# A minibinder on the surface of a fungal kinase

Our starting design is a 63-residue minibinder whose two helices, joined by a loop, lie across a sheet of strands in a fungal protein-serine/threonine kinase. Every structure and binding outcome here is a computer prediction, and none comes from an experiment.

The target: MSNYVGIICTKTRVHNVIQEAIDNAKFICQDYYFLSNPPKIELYCPTSLEFPYVPSHLHHMLFELIKNCLRATVELYGEDADSYPPIKVIVASGNEDIAIKISDEGGGISRSALEKVWTYMYTTADNTPDLEDSFDQTDFKAPLAGFGYGLPLSRLYARYFGGDLKIISMENYGTDAYLHLSRLSDSEEPLC

The starting binder: MSEELKEDYEIYLRFFKLLEYALSENNNSDGPIPPRVIEIFQKEADETLRRLEFVKKLEEEEN

Backbone model:
Amino acid sequence: MSNYVGIICTKTRVHNVIQEAIDNAKFICQDYYFLSNPPKIELYCPTSLEFPYVPSHLHHMLFELIKNCLRATVELYGEDADSYPPIKVIVASGNEDIAIKISDEGGGISRSALEKVWTYMYTTADNTPDLEDSFDQTDFKAPLAGFGYGLPLSRLYARYFGGDLKIISMENYGTDAYLHLSRLSDSEEPLC
Amino acid sequence: MSEELKEDYEIYLRFFKLLEYALSENNNSDGPIPPRVIEIFQKEADETLRRLEFVKKLEEEEN
């Protein structure tokens, strides 16, 4: 029996979708940098959490955010580091929403760089992202740091259903991304 | 400055409330929360509360 209404899966298995995004991001990172021991990504999520959402949007948002964390971590500590500080993914669910916090200790982003990430990518209306290029997970030249199309597109995905993506960065320490998602329902948010 | 502090405060407050909700709910519809995850939620709630207090203190000093 299908759990889909259009592009929305009524029982999106949050843990599974995030774990797949983690695995894919680690694979690309390990392949790009030739790592024998990539940074660990710790997932703290209720294992049975389900909510109506678009699984491909969730996967994309987590994949791009985790790629940014991995790049920041490897670039700071070097490709030959014995160990890296872990990236932490914390999923807290409420009655009507879900928050996902993705944290790294990859050195942070200066305020000026952070403002450029949103402004540069979001304000270029004539430069529509090539979604086929954005989804090529085997491309070694695809942006890993998130200054390309991934971060603005992820914010757009989150905002489309009434959520948001916010970043709080501590320069010289790390970055926290806060992804807020509304639980989609037929009675609260009519679908197209 | 003041707008940035308010935005950070709102982000921390929303996340803190979700953590507190998850810790206070024995909600079987989302499934049981493993003890390791509960421990992490408690630590994150404490840290987020400290950040809320820090932002509040900074706002008072700027005023």

The binder's first helix sets Ile11, Tyr12 and Phe15 around target Tyr178. Its second helix brings Ile40, Phe41 and Glu44 against target Ile90, and the connecting loop runs past target Pro46 and Leu49. Each variant is made from the best design so far, which we call the incumbent, and every change is in the binder.

## The helices against the sheet

We begin with p.Glu7Ser/Tyr12Glu/Ala22Ser. Glu7 forms a salt bridge with target Lys166, Tyr12 covers target Ile168 and Tyr178, and Ala22 grazes target Ser93. The variant is predicted to weaken binding greatly. It has no reliable placement, perhaps because it gives up a salt bridge while putting a charge on a largely nonpolar patch.

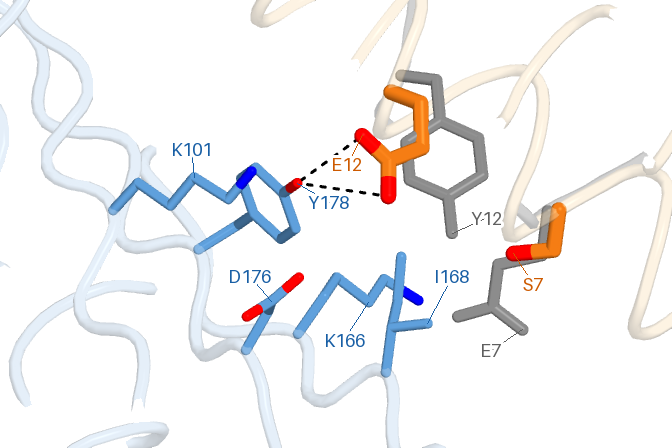
The changes p.Glu7Ser/Tyr12Glu near target Lys166, Ile168 and Tyr178, with old side chains gray, new ones orange and target residues blue. Each close-up shows one of several predicted models, with close polar atoms joined by dashes; the text goes by what most predictions agree on, which may be fewer bonds.

On the second helix, p.Val37Phe/Phe41Asn replaces a valine touching target Tyr44 and a ring resting on target Ile90, Val91 and Ala92. By the score, this is far inferior. Phe37 reaches target Tyr44 and Pro46, but Asn41 finds no lasting partner, and binder Asp30 loses its contacts. Uncovering the hydrophobic strand is the likely cost.

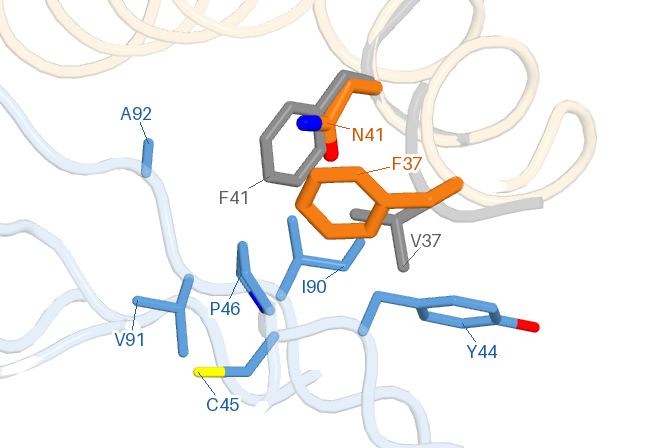
The changes p.Val37Phe/Phe41Asn beside target Tyr44, Pro46, Ile90 and Ala92.

Now take p.Tyr12Trp/Leu18Ile/Ala22Leu. Tyr12 lies on target Ile168 and Tyr178, Leu18 on target Asp97 and Ala99, and Ala22 beside target Ser93. Together the changes are expected to hurt badly. No trustworthy arrangement emerges, which suggests that keeping these side chains hydrophobic is not enough when their shapes change.

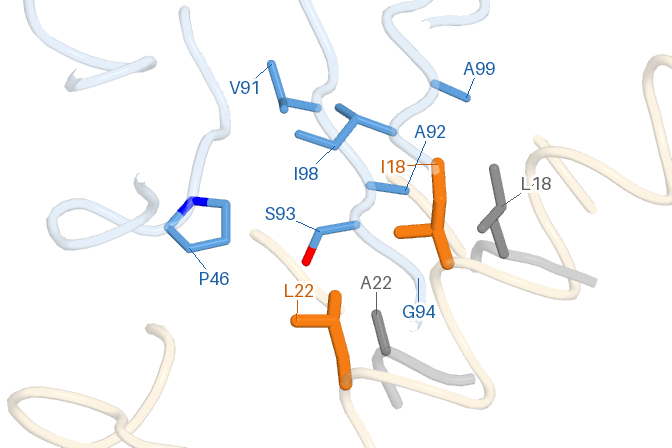
The changes p.Leu18Ile/Ala22Leu, laid onto the incumbent's pose, near target Ala92, Ser93 and Ala99.

In p.Asp8Tyr/Tyr12Met/Arg36Glu, both Asp8 and Tyr12 start out touching target Ile168, while Arg36 has no steady partner. The prediction is for much weaker binding. Tyr8 and Met12 keep their predecessors' neighbors, although binder Ile11 slips off target Ile168 and binder Asp30 loses its polar links. These shifts do not readily explain so large a drop.

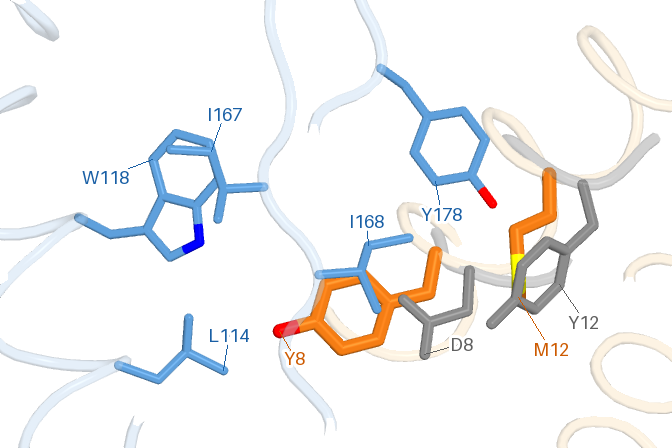
The changes p.Asp8Tyr/Tyr12Met with target Trp118, Ile168 and Tyr178.

## The first helix and its flanking contacts

With p.Ile11Gly/Asp30Asn, we alter an isoleucine nestled among target Lys166, Ile168 and Tyr178, and an aspartate that touches target Leu49, hydrogen bonds to target Ser93 and pairs with target Arg183. The variant is far inferior by the score and cannot be placed with confidence. Glycine removes a side chain and loosens helices, and asparagine removes a charge, so either could be responsible.

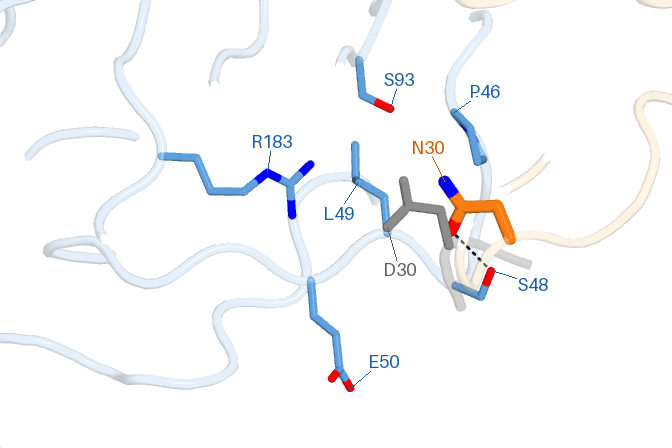
The change p.Asp30Asn among target Leu49, Ser93 and Arg183.

Next comes p.Tyr12Lys/Phe15Arg/Arg51Tyr. Both original rings meet target Tyr178, Phe15 also lies against target Ala99 and Lys101, and Arg51 touches target Met170 and pairs with target Asp176. This is expected to hurt severely. The binder's position becomes uncertain, plausibly because positive charges replace the aromatic center, close to the target's own lysines.

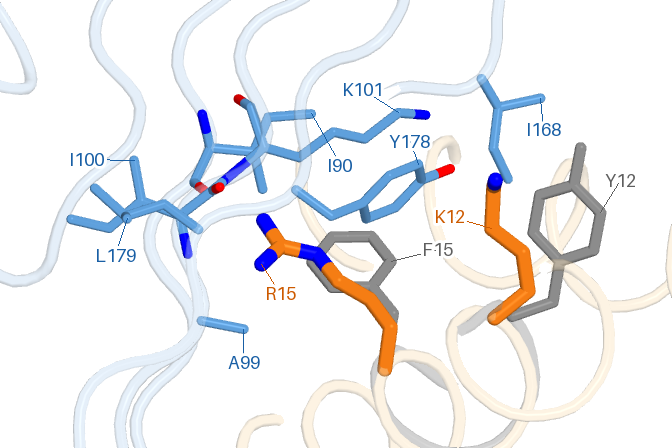
The changes p.Tyr12Lys/Phe15Arg, laid onto the incumbent's pose, near target Ala99, Lys101, Ile168 and Tyr178.

Consider p.Leu19Val/Ile33Phe/Arg36Tyr, where Leu19 contacts target Ala92, Ile33 contacts target Pro46, and Arg36 is unengaged. Binding is predicted to weaken. Phe33 stays on target Pro46 and Tyr36 gains target Tyr44, but the shorter Val19 hardly reaches target Ala92, and binder Asp30 lets go. The new rings apparently do not repay those losses.

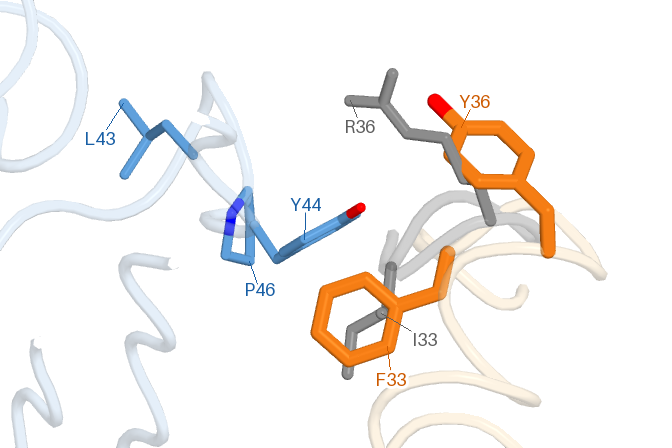
The changes p.Ile33Phe/Arg36Tyr beside target Leu43, Tyr44 and Pro46.

The variant p.Glu4Ala/Ile11Leu/Glu44Arg alters Glu4, paired with target Arg111, Ile11, seated by target Tyr178, and Glu44, paired with target Lys101. It is greatly inferior by the score, with no dependable pose. One plausible reason is that both salt bridges are forfeited and Arg44 would face a like charge.

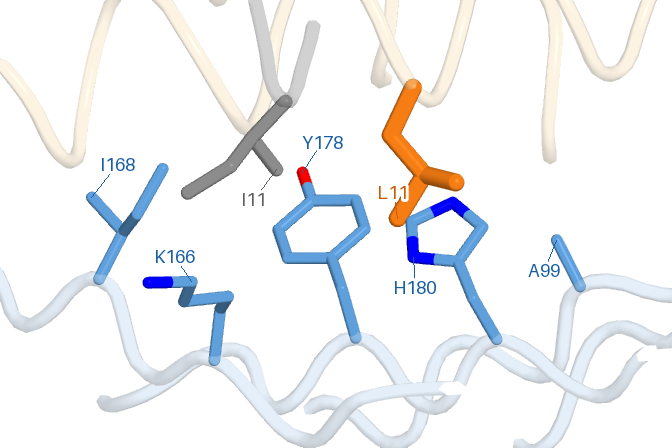
The change p.Ile11Leu, laid onto the incumbent's pose, among target Lys166, Ile168 and Tyr178.

Farther along the first helix, p.Leu18His/Leu19Phe replaces the leucines lying on target Asp97, Ala99 and Ala92. The pair is predicted to weaken binding sharply. The binder adopts a different pose, in which His18 meets target Met170 and Tyr173 and hydrogen bonds to target Asp176, while Phe19 has no stable contact. The rings may fit the original site poorly.

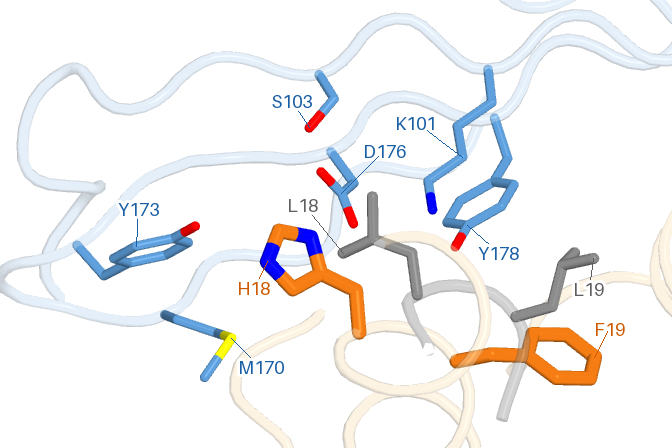
The changes p.Leu18His/Leu19Phe, with the incumbent laid onto the variant's pose, near target Met170, Tyr173 and Asp176.

In p.Leu18Tyr/Asp30Met/Phe41Met, we change the leucine over target Ala99, the aspartate paired with target Arg183, and the ring over target Ile90. The combination is expected to hurt a great deal. There is no convincing complex to inspect, though crowding at position 18, a lost charge and a lost ring are all candidates.

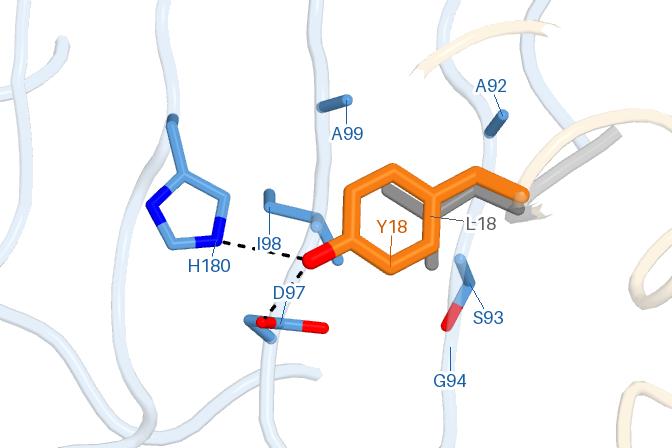
The change p.Leu18Tyr near target Ala92, Asp97 and Ala99.

Then we have p.Phe15Tyr/Asp30Glu/Arg51Glu. Phe15 sits among target Ala99, Lys101 and Tyr178, while Asp30 and Arg51 pair with target Arg183 and Asp176, respectively. The result is far inferior by the score, and its pose is unresolved. Glu51 might repel target Asp176, and the hydroxyl of Tyr15 might be costly to bury.

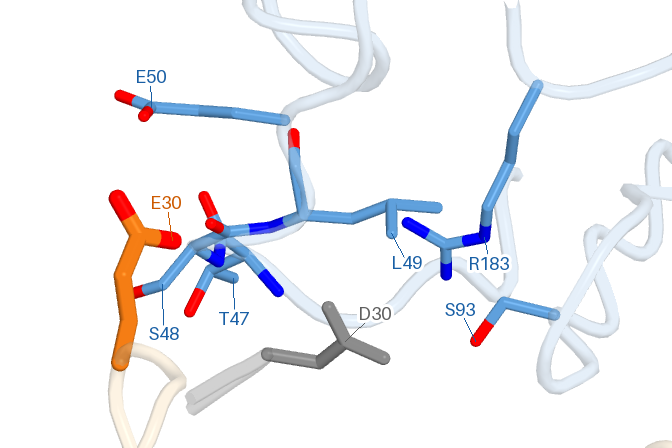
The change p.Asp30Glu, laid onto the incumbent's pose, near target Leu49, Ser93 and Arg183.

## The target's loops and neighboring strands

The changes p.Leu18Met/Tyr21Arg replace the leucine on target Asp97 and Ala99 and the ring against target Gly94 and Asn95. Predicted binding weakens markedly, and the binder finds no assured position. Flexible side chains may cover this turn less well than the originals do.

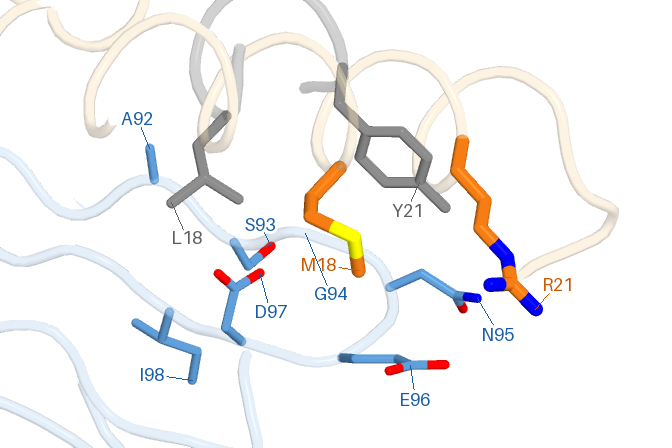
The changes p.Leu18Met/Tyr21Arg, laid onto the incumbent's pose, beside target Gly94, Asn95 and Asp97.

Now look at p.Pro34Glu/Ile40Arg. Pro34 makes no lasting contact, and Ile40 lies between target Tyr44 and Ile90. This variant is predicted to strengthen binding and becomes the incumbent. Glu34 hydrogen bonds to target Thr47, including its backbone. Arg40 keeps the old neighbors and adds target Lys88, despite their like charges. The new hydrogen bonds plausibly outweigh the polar links that binder Asp30 loses, although neither change is tested alone.

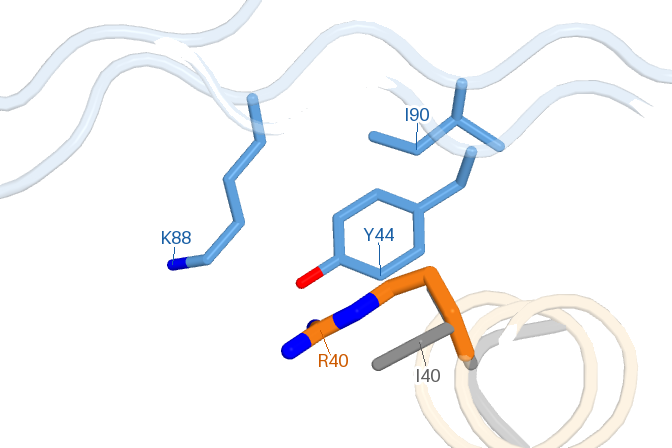
The change p.Ile40Arg among target Tyr44, Lys88 and Ile90.

From this incumbent comes p.Ile11Gln/Arg40Gln. Ile11 touches target Lys166, Ile168 and Tyr178, and Arg40 touches target Tyr44, Lys88 and Ile90. Predicted binding is essentially unchanged, so the incumbent stays. Gln11 preserves the packing and adds a hydrogen bond to target His180, while Gln40 gives up only target Lys88. Both sites seem able to accept a polar side chain that covers the same surface.

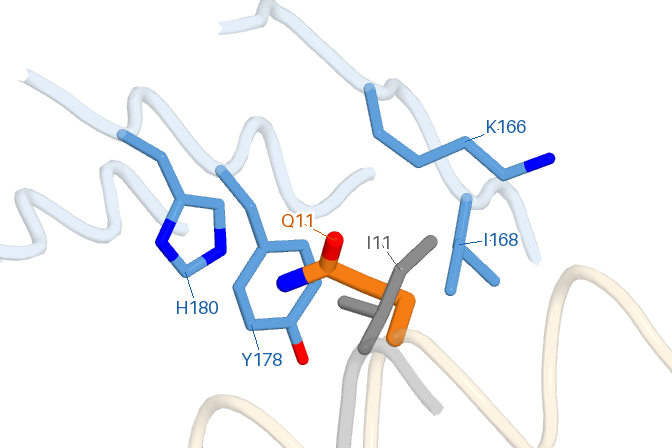
The change p.Ile11Gln with target Lys166, Ile168, Tyr178 and His180.

In p.Tyr21Ser/Glu34Tyr/Arg40Ala, we replace the ring on target Gly94 and Asn95, the glutamate bonded to target Thr47, and the arginine spanning target Tyr44 and Ile90. The variant is inferior by the score. Ser21 disengages, Tyr34 only brushes target Thr47, and Ala40 retains just target Tyr44. Any of these losses could contribute.

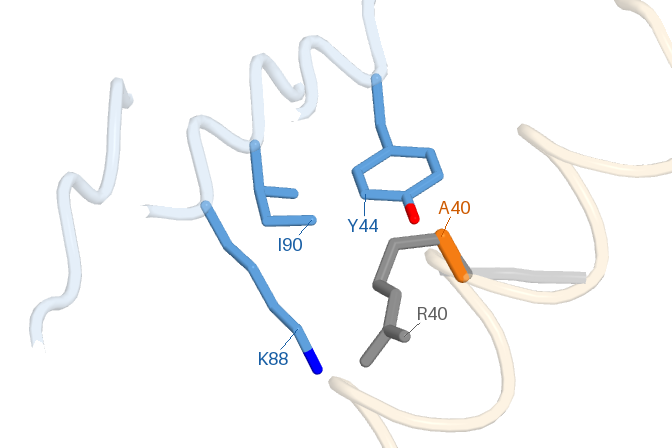
The change p.Arg40Ala near target Tyr44, Lys88 and Ile90.

With p.Glu34Ile/Arg36His/Arg51Gln, the residues concerned are Glu34 on target Thr47, Arg36, which in this incumbent leans on target Tyr44, and Arg51, paired with target Asp176. The changes are expected to hurt substantially. No credible pose remains, possibly because isoleucine cannot make the glutamate's hydrogen bonds and glutamine cannot make a salt bridge.

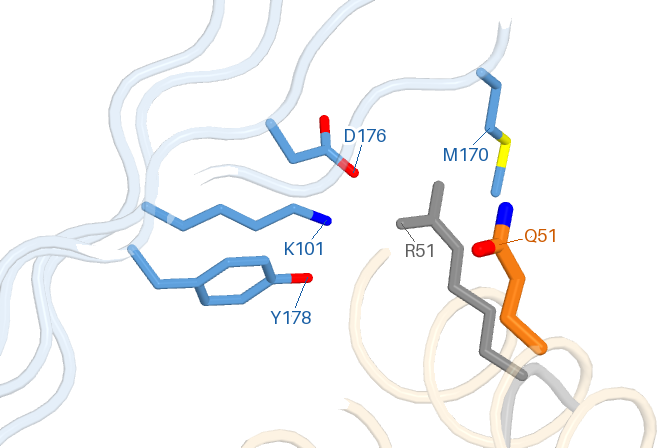
The change p.Arg51Gln, laid onto the incumbent's pose, near target Lys101, Met170 and Asp176.

Turn to p.Leu18Ala/Ala22His/Leu52Met. Leu18 rests on target Asp97 and Ala99, Ala22 scarcely reaches target Ser93, and Leu52 has no steady target partner. This variant is superior by the score and takes over as incumbent. His22 fits against target Pro46, Ala92 and Ser93 and hydrogen bonds to that serine's backbone. Ala18 makes only light contact, and Met52 remains unengaged. Shrinking position 18 may let the histidine settle in, but we cannot separate their effects.

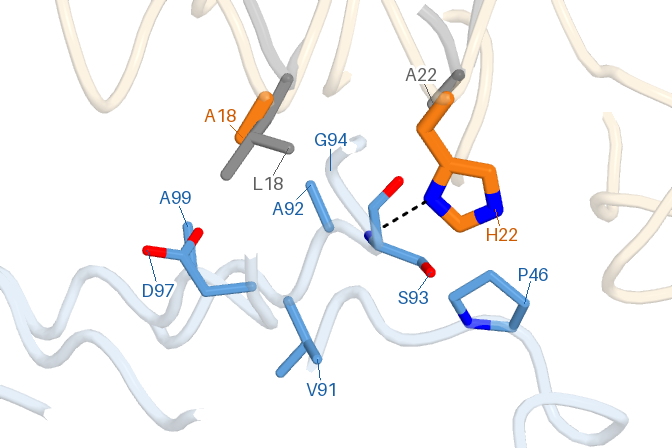
The changes p.Leu18Ala/Ala22His among target Pro46, Ala92, Ser93 and Ala99.

The variant p.Asp8Ser/Lys43Ile changes an aspartate touching target Ile168 and a lysine with no regular partner. It is about level by the score, and the incumbent is retained. Ser8 merely skims target Ile168 and Ile43 stays unengaged, suggesting that neither original side chain contributes much.

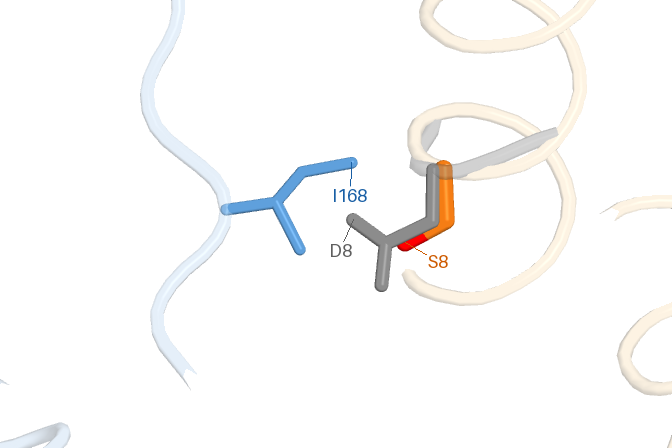
The change p.Asp8Ser beside target Ile168.

## The interface as a whole

The best design overall carries p.Leu18Ala/Ala22His/Pro34Glu/Ile40Arg/Leu52Met. It is predicted to bind more strongly than the start, and its interface is modelled with confidence.

Its sequence: MSEELKEDYEIYLRFFKALEYHLSENNNSDGPIEPRVIERFQKEADETLRRMEFVKKLEEEEN

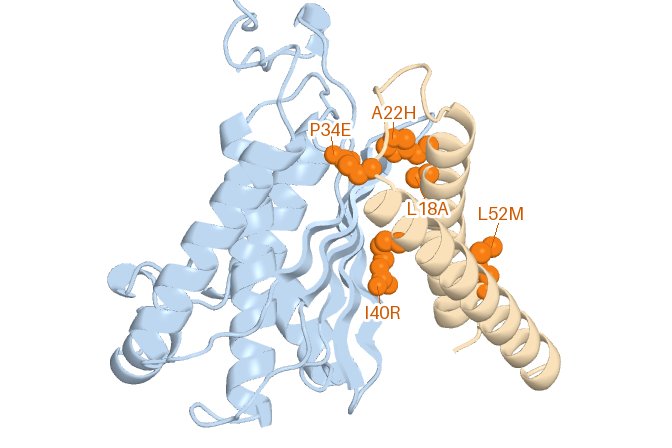
The whole final complex, with the target pale blue, the binder pale orange and side chains that differ from the start as orange spheres.

So what does this target want? The predictions favor an aromatic center, with binder Tyr12 and Phe15 around target Tyr178 and binder Phe41 on the strand from target Ile90 to Ala92. Beside these, binder positions 11 and 40 appear to need reach more than strict hydrophobicity, since glutamine is tolerated at the two together.

At the edges, the predictions favor binder Tyr21 on the turn at target Gly94, and side chains that hydrogen bond to the target's backbone: binder Glu34 at target Thr47, and binder His22, accompanied by a small Ala18, at target Ser93. The favored design also keeps salt bridges from binder Glu4, Arg14, Glu44 and Arg51 to target Arg111, Asp97, Lys101 and Asp176, respectively.

Because the changes come in groups, advice on any single position is an inference. With that caution, the predictions favor avoiding charged or small polar residues in the aromatic center, rings at binder position 18, and charge reversals opposite target Lys101 and Asp176.